# Mutating a minibinder against an antibiotic biosynthesis monooxygenase

Target, an antibiotic biosynthesis monooxygenase from Actinomycetes: MSVTKGLFVTLEAQPGKESDVEEFLQAGRSLVGEEPATVAWFAVQLGPSTYAIVDFFPDDAGRTAHLQGKVGQALGERADELFAKAPDIQQLDVVASKLP

Starting binder, 63 residues: SPAERLERLVAESFEKLERGELTPTAIFEARRQAGRVKKSNPELYEEQKALIKELLAEYAARQ

A model of the two together, with the target as the first chain:
Amino acid sequence: MSVTKGLFVTLEAQPGKESDVEEFLQAGRSLVGEEPATVAWFAVQLGPSTYAIVDFFPDDAGRTAHLQGKVGQALGERADELFAKAPDIQQLDVVASKLP
Amino acid sequence: SPAERLERLVAESFEKLERGELTPTAIFEARRQAGRVKKSNPELYEEQKALIKELLAEYAARQ
Repeated sequence: MSVTKGLFVTLEAQPGKESDVEEFLQAGRSLVGEEPATVAWFAVQLGPSTYAIVDFFPDDAGRTAHLQGKVGQALGERADELFAKAPDIQQLDVVASKLP
Repeated sequence: SPAERLERLVAESFEKLERGELTPTAIFEARRQAGRVKKSNPELYEEQKALIKELLAEYAARQ
């Protein structure tokens, strides 16, 4: 399945909340498993307290369905508990890709 | 107050939607503000959560 759209979400954990953020991200994988239009979903670590979610969809409909989903709801509502600043969400257009 | 801030932000987000200026970050900011009132004002939380759901549905329809 090809992908044309993505999201890049930057997450900065509050000091001392790194394990809680990692647990939240691991739970997010289970929630996103219910989303047929989320072709690929990655939670990554960029630094000691810096994480990101990067994910990919076939089109705008898949991306907006993900934004309406459980991961996005939980991310918004738990942000003050987990993050040092508001998550930044960037919309991506896929220029080139290679999938299995 | 958190309640007033939430209502203002959601109203502003609908205005931005009409102008084609609404972003996913702004929608998530509205969700964050709703989370701040969830325990102290659960009725307002449910009302504003429903509005944010409508906001996101209209955003999706315009993509």

The site on the target includes a helical stretch from Thr64 to Asp80, the loop after it, and a strand carrying Ile89 and Gln91. Its Leu67, Leu75 and Ile89 offer a hydrophobic patch, while Glu77 and Asp80 supply negative charge. The binder meets this surface with its second and third helices.

All structures here, and all verdicts on binding, are computed rather than measured. Each mutant is made from the binder's best design so far and compared with it.

## Mutant 1

If Phe28 to Tyr, Arg36 to Lys and Gln63 to Met go into the binder, is the complex more or less stable?

Prediction: Much less stable. Tyr28, in helix 2, touches the same target residues as Phe28 (Leu67, Gly72, Leu75 and Ile89), and Lys36 keeps the salt bridge to target Asp80. Terminal Met63 loses contact with target Thr64, as does binder Tyr59. Burying a hydroxyl in the hydrophobic patch may be costly, but the three effects cannot be separated.

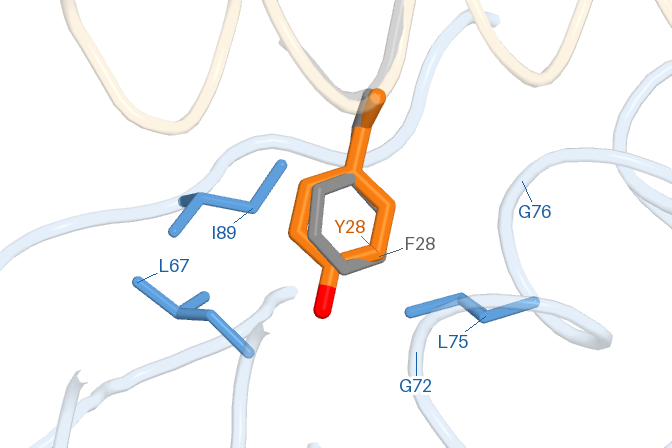
Phe28 to Tyr beside target Leu67, Leu75 and Ile89, with the old side chain gray, the new one orange and target residues blue. Here and below, any dashes link polar atoms that lie close in one sampled model; the description keeps to bonds found in a majority of the models.

## Mutant 2

Does Arg32 to Tyr weaken or strengthen binding to the target?

Prediction: It weakens binding. The helix 2 tyrosine still lies against target Ala79 and Asp80 and also reaches Lys85 and Ala86 in the target's loop, but gives up the Asp80 salt bridge. Next door, binder Arg31 loses its hydrogen bonds to the target's Leu67 backbone and Gln73. The added packing apparently does not repay these polar losses.

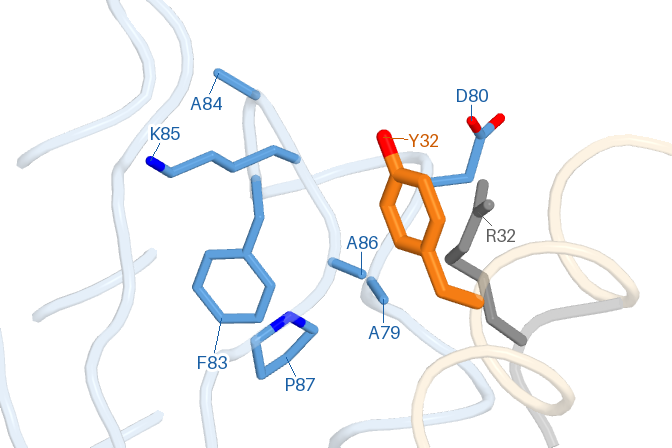
Arg32 to Tyr, with target Ala79, Asp80 and Phe83 through Pro87.

## Mutant 3

Does Arg31 to Gln weaken binding?

Prediction: Yes, greatly. Arg31 stretches from helix 2 across target Gly72, Gln73 and Gly76, hydrogen bonding to Gln73 and the Leu67 backbone. With glutamine, the binder cannot be placed reliably on the target. A shorter, neutral side chain may be unable to span this surface.

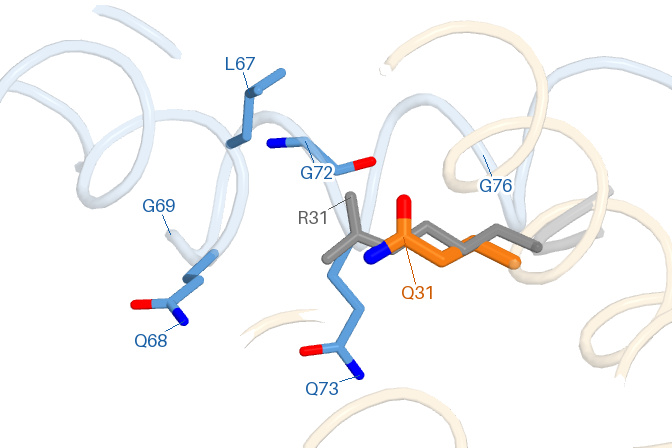
Arg31 to Gln, with target Leu67, Gly72, Gln73 and Gly76.

## Mutant 4

With Lys38 to Tyr in the binder, is the complex more or less stable?

Prediction: Less stable. Lys38, in helix 2, forms a salt bridge with target Glu77, whereas tyrosine finds no lasting partner. Binder Tyr45 also stops resting against that glutamate. Losing the charge pair is the likely cost.

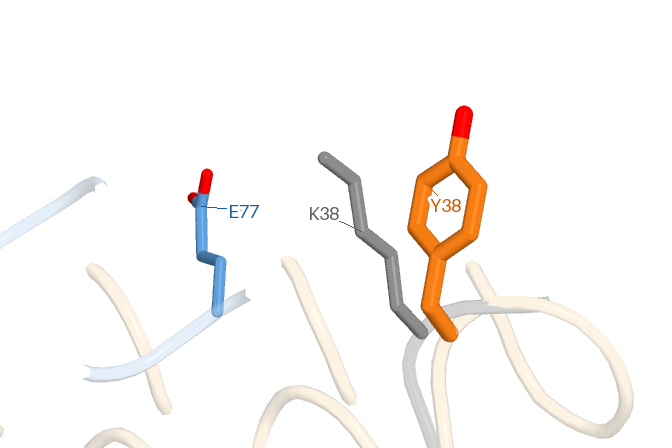
Lys38 to Tyr, with target Glu77.

## Mutant 5

Does Glu15 to Asp weaken or strengthen binding?

Prediction: Neither; it holds steady. This helix 1 position makes no lasting target contact with either acid, so shortening it probably matters little. The starting binder remains the best design so far.

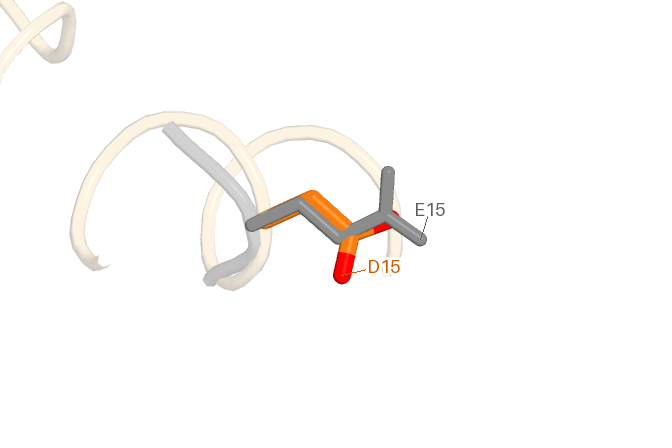
Glu15 to Asp, with no target residue near enough to draw.

## Mutant 6

Do Arg31 to Tyr, Tyr45 to Lys and Leu56 to Met weaken binding?

Prediction: Yes, by a wide margin. No dependable bound arrangement emerges, so the new contacts are unknown. The mutations replace the hydrogen-bonding Arg31 and two helix 3 residues: Tyr45, which bonds to target Glu77, and Leu56, which rests on target Leu67 and Gln68. Mutant 3 makes position 31 a suspect, though any of the three could contribute.

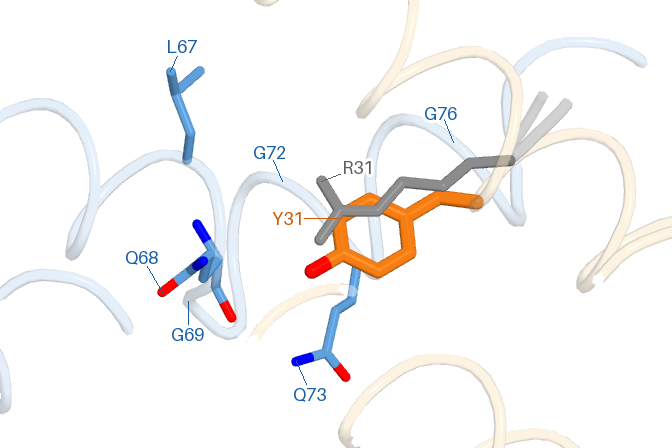
Arg31 to Tyr, with target Leu67, Gly72, Gln73 and Gly76.

## Mutant 7

If Tyr59 to Trp goes into the binder, is the complex more or less stable?

Prediction: More stable. Tyr59, late in helix 3, touches target Thr64 and hydrogen bonds to target Gln91. Tryptophan instead lies against the target's Leu67 and Gln91, and its larger ring plausibly covers the hydrophobic patch better.

Elsewhere, binder Lys49 now touches target Gln73, and the backbone of binder Lys53 bonds to target Gln68. Binder Pro24 leaves target Leu67, and binder Gln63 leaves target Asp60 and Thr64. Trp59 is carried forward.

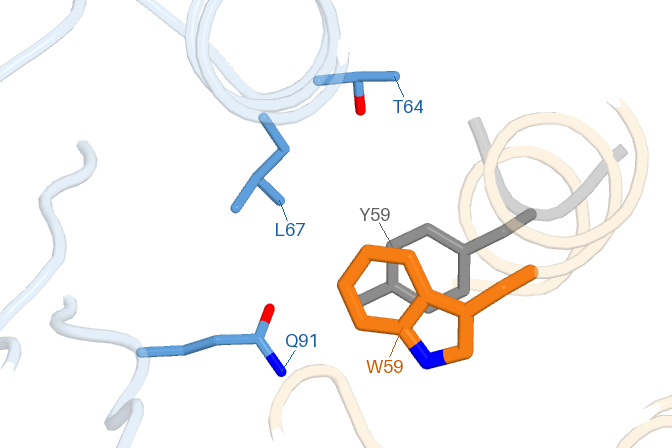
Tyr59 to Trp, with target Thr64, Leu67 and Gln91.

## Mutant 8

Does Leu56 to Phe weaken or strengthen binding?

Prediction: It weakens binding sharply. Phenylalanine meets target Leu67 and Gln68 just as leucine does. Binder Arg36 gains packing against target Asp80, but the backbone bond from binder Lys53 to target Gln68 disappears. The ring may shift helix 3 in this setting, although the contacts hardly explain so large a drop.

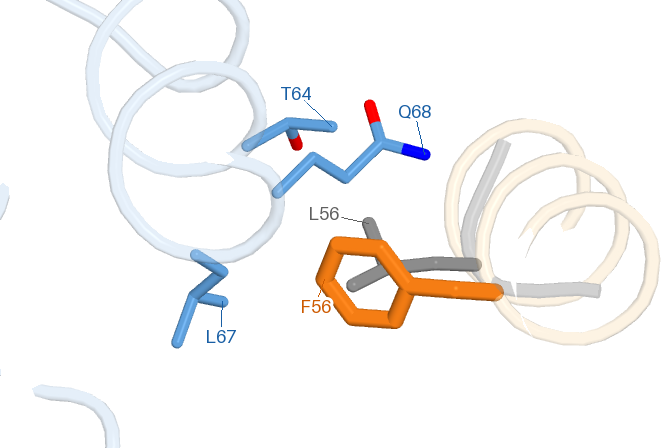
Leu56 to Phe, with target Thr64, Leu67 and Gln68.

## Mutant 9

Do Thr25 to Ile, Phe28 to His and Tyr45 to Lys weaken binding?

Prediction: Yes, severely, and the binder's placement becomes uncertain. Thr25, in helix 2, hydrogen bonds to the backbone of target Ile89, which an isoleucine side chain cannot do. Histidine is more polar than the Phe28 covering the hydrophobic patch, and lysine replaces the ring that meets target Glu77. Each is a possible cause.

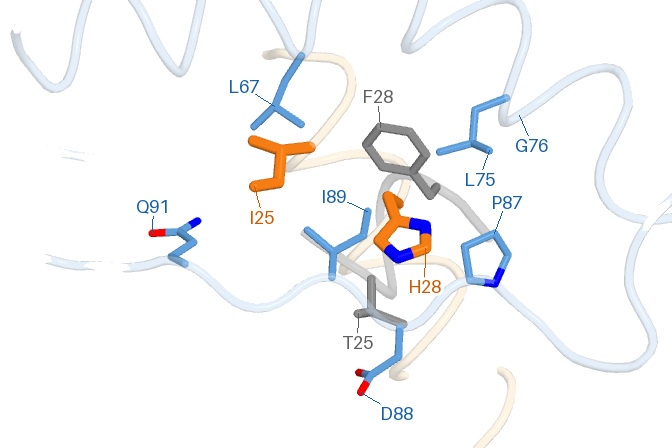
Phe28 to His and Thr25 to Ile, with target Leu67, Leu75, Ile89 and Gln91.

## Mutant 10

With Arg36 to Lys, Lys53 to Asp and Leu56 to Phe, is the complex more or less stable?

Prediction: Less stable. Lys36 touches target Asp80 without arginine's salt bridge. Position 53, in helix 3, trades its backbone bond to target Gln68 for a hydrogen bond to target Gln73, which binder Lys49 no longer touches. Phe56 reaches target Thr64 as well as Leu67 and Gln68. The new contacts seem not to offset the lost ones.

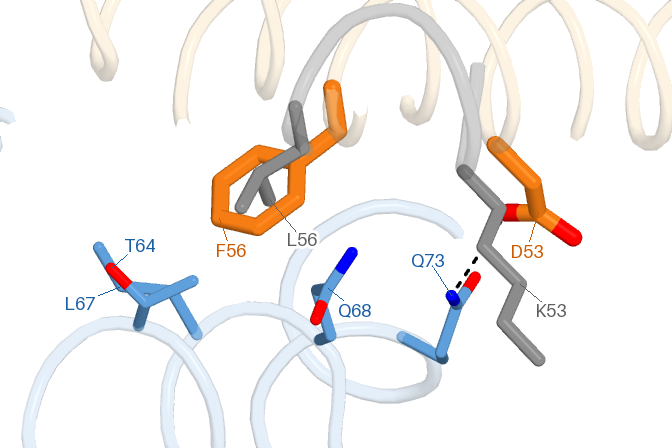
Leu56 to Phe and Lys53 to Asp, with target Thr64, Leu67, Gln68 and Gln73.

## Mutant 11

Do Arg31 to Lys, Arg32 to Tyr and Leu56 to Phe weaken or strengthen binding?

Prediction: They strengthen it. Tyr32 lies along target Ala79, Asp80, Lys85 and Ala86, and hydrogen bonds to the target backbone at Phe83, Ala84 and Lys85. Lys31 touches only target Gly76, giving up arginine's hydrogen bonds, while Phe56 stays on target Leu67 and Gln68.

Binder Pro24 regains target Leu67, binder Phe28 exchanges that leucine for target Gly76, and binder Glu29 reaches target Ala86. The salt bridges from binder positions 32, 36 and 38 all vanish.

Tyr32 and Phe56 are each predicted to hurt when introduced alone, so context matters. Perhaps the smaller Lys31 lets the tyrosine settle against the loop, but no mutant isolates this. All three mutations join Trp59 in the best design so far.

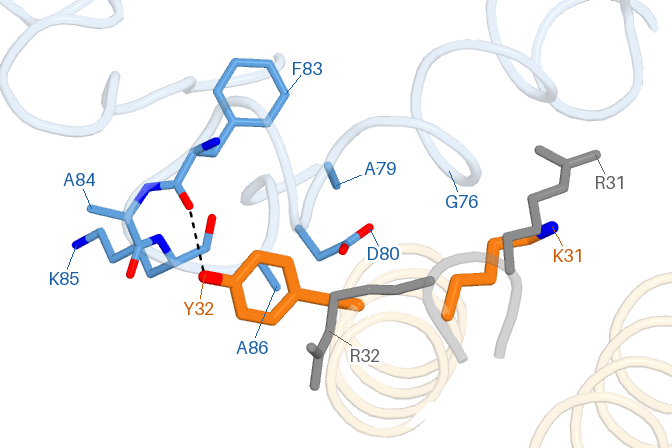
Arg32 to Tyr and Arg31 to Lys, with target Gly76, Ala79, Asp80 and Phe83 through Ala86.

## Mutant 12

Do Ala3 to Pro, Glu15 to Ala and Ala26 to Pro weaken binding?

Prediction: No, binding looks unaffected. None of these positions holds a target contact, though binder Phe28 trades target Gly72 for Leu67. The prolines fall near the starts of helices 1 and 2, where proline is often tolerated. The mutations are not kept.

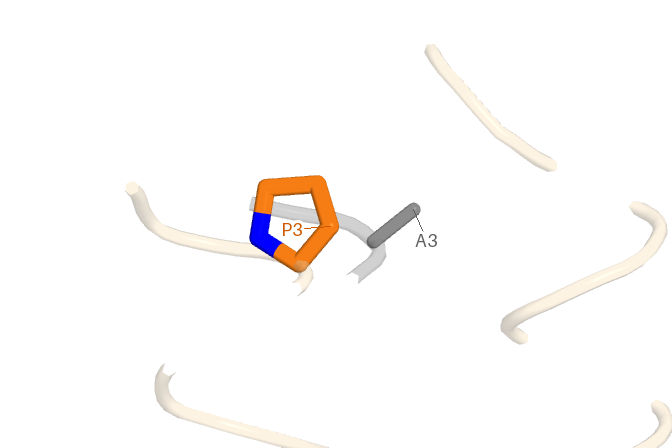
Ala3 to Pro, with no target residue within drawing range.

## Mutant 13

If Phe28 to His, Arg36 to Val and Phe56 to His go in, is the complex more or less stable?

Prediction: Far less stable, with no trustworthy picture of how the partners meet. Arg36 only grazes target Asp80 by now, so suspicion falls on the histidines. They replace nonpolar rings that cover target Leu75 and Ile89 from position 28, and target Leu67 from position 56.

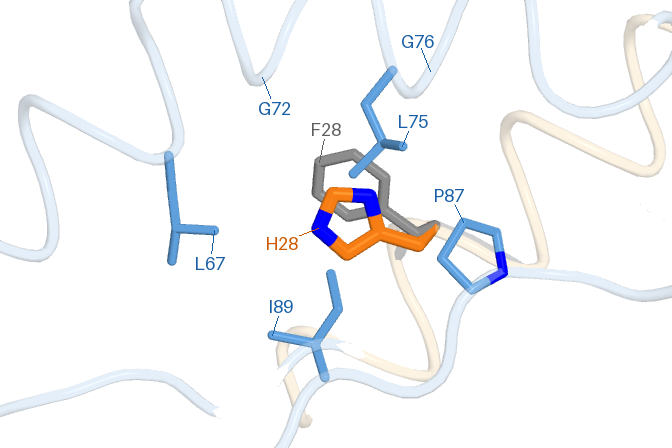
Phe28 to His, laid onto the earlier design's pose, with target Leu67, Leu75 and Ile89.

## Mutant 14

Do Ala3 to Pro, Phe14 to Arg and Arg36 to Lys weaken or strengthen binding?

Prediction: Neither; it stays about level. Positions 3 and 14, in helix 1, do not engage the target, and Lys36 brushes target Asp80 as lightly as arginine does. The best design so far is unchanged.

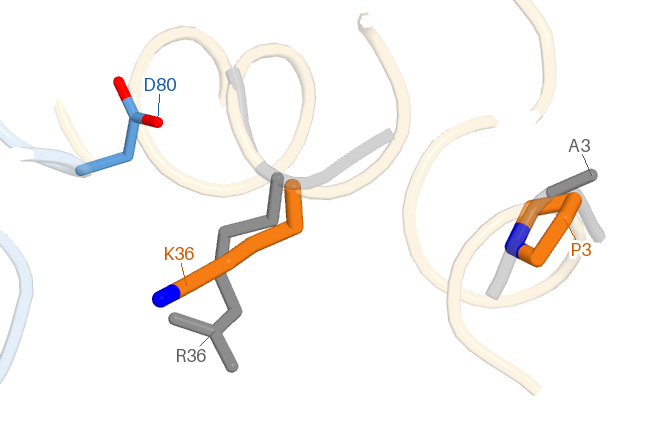
Arg36 to Lys and Ala3 to Pro, with target Asp80.

## Mutant 15

Does Glu15 to Ala weaken binding?

Prediction: No, it looks much the same. Neither side chain makes steady contact with the target, suggesting that this charge is dispensable for binding. The mutation is not kept.

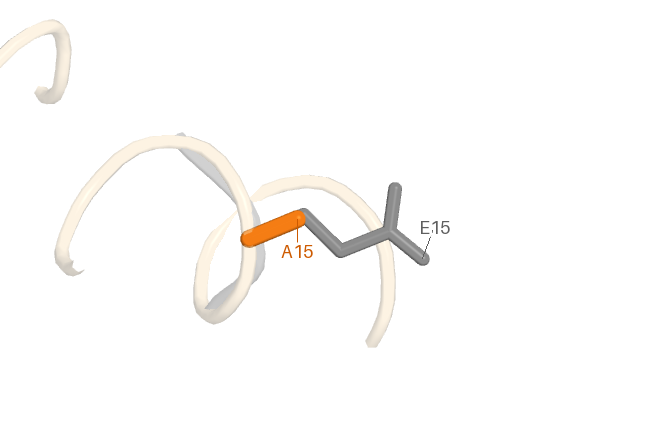
Glu15 to Ala, with no target residue close enough to show.

## Mutant 16

With Ala3 to Pro, Arg36 to Lys and Arg62 to Gln, is the complex more or less stable?

Prediction: About equally stable. Position 62, at the end of helix 3, is off the interface like position 3, and position 36 still only skims target Asp80. None of these is carried forward.

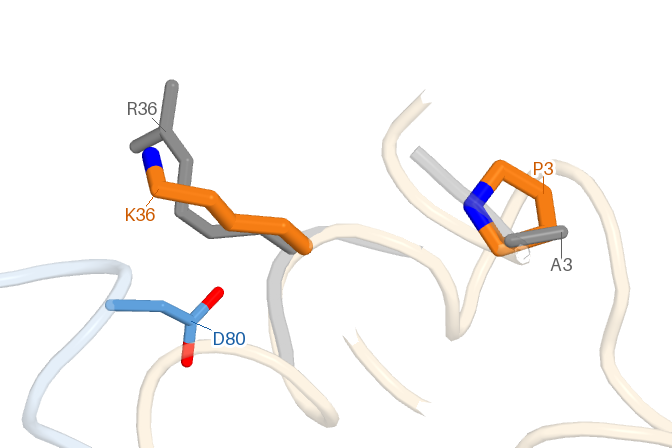
Arg36 to Lys and Ala3 to Pro, shown with target Asp80.

## Mutant 17

Does Glu46 to Arg weaken or strengthen binding?

Prediction: Neither. The charge reversal in helix 3 probably goes unnoticed because neither side chain has a lasting target partner. The best design so far stands.

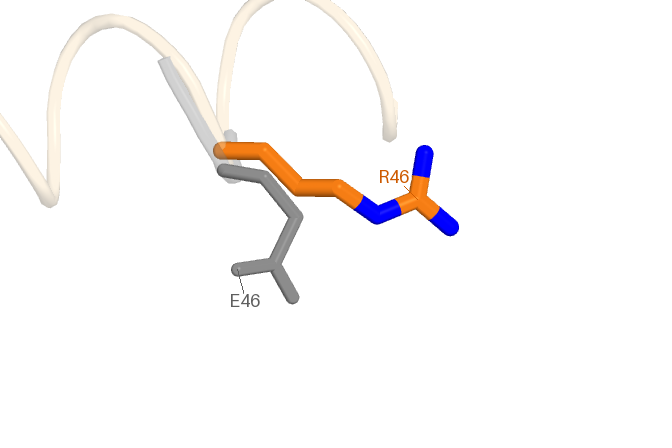
Glu46 to Arg, with no target residue near enough to appear.

## The best design and what the target wants

The best design overall: SPAERLERLVAESFEKLERGELTPTAIFEAKYQAGRVKKSNPELYEEQKALIKELFAEWAARQ

It carries Arg31 to Lys, Arg32 to Tyr, Leu56 to Phe and Tyr59 to Trp. It is predicted to bind far better than the start, and its interface is modelled with confidence.

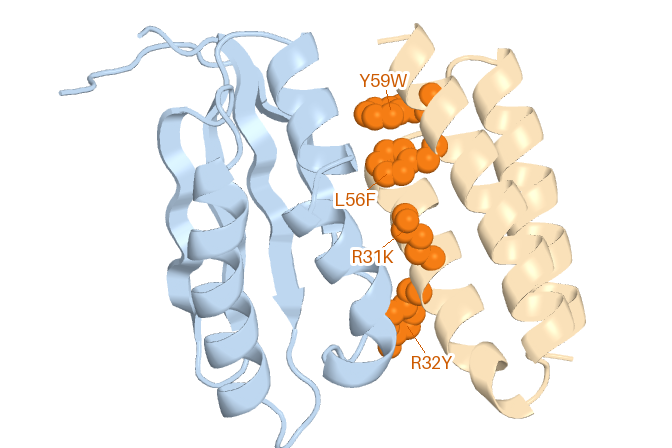
The whole final complex, with the target pale blue, the binder pale orange and side chains that differ from the start as orange spheres.

The predictions favor nonpolar cover for the target's Leu67, Leu75 and Ile89, supplied by binder Pro24, Phe28, Phe56 and Trp59. Only Trp59 is shown to be an improvement on its own. They also favor hydrogen bonds to the target's backbone, from binder Thr25 to the strand and from binder Tyr32 to the loop. Binder position 31 appears to need a long, positive side chain, and Lys31, Tyr32 and Phe56 are best treated as a set.

Salt bridges to target Glu77 and Asp80 seem useful in the starting binder, yet the best design does without them. Changes at binder positions 3, 14, 15, 26, 46 and 62 make little predicted difference. The predictions argue against glutamine at 31, tyrosine at 38, and introducing Tyr32 or Phe56 alone. On the evidence of combined mutations, they also discourage tyrosine at 31 and more polar rings at 28 or 56, where the binder faces the hydrophobic patch.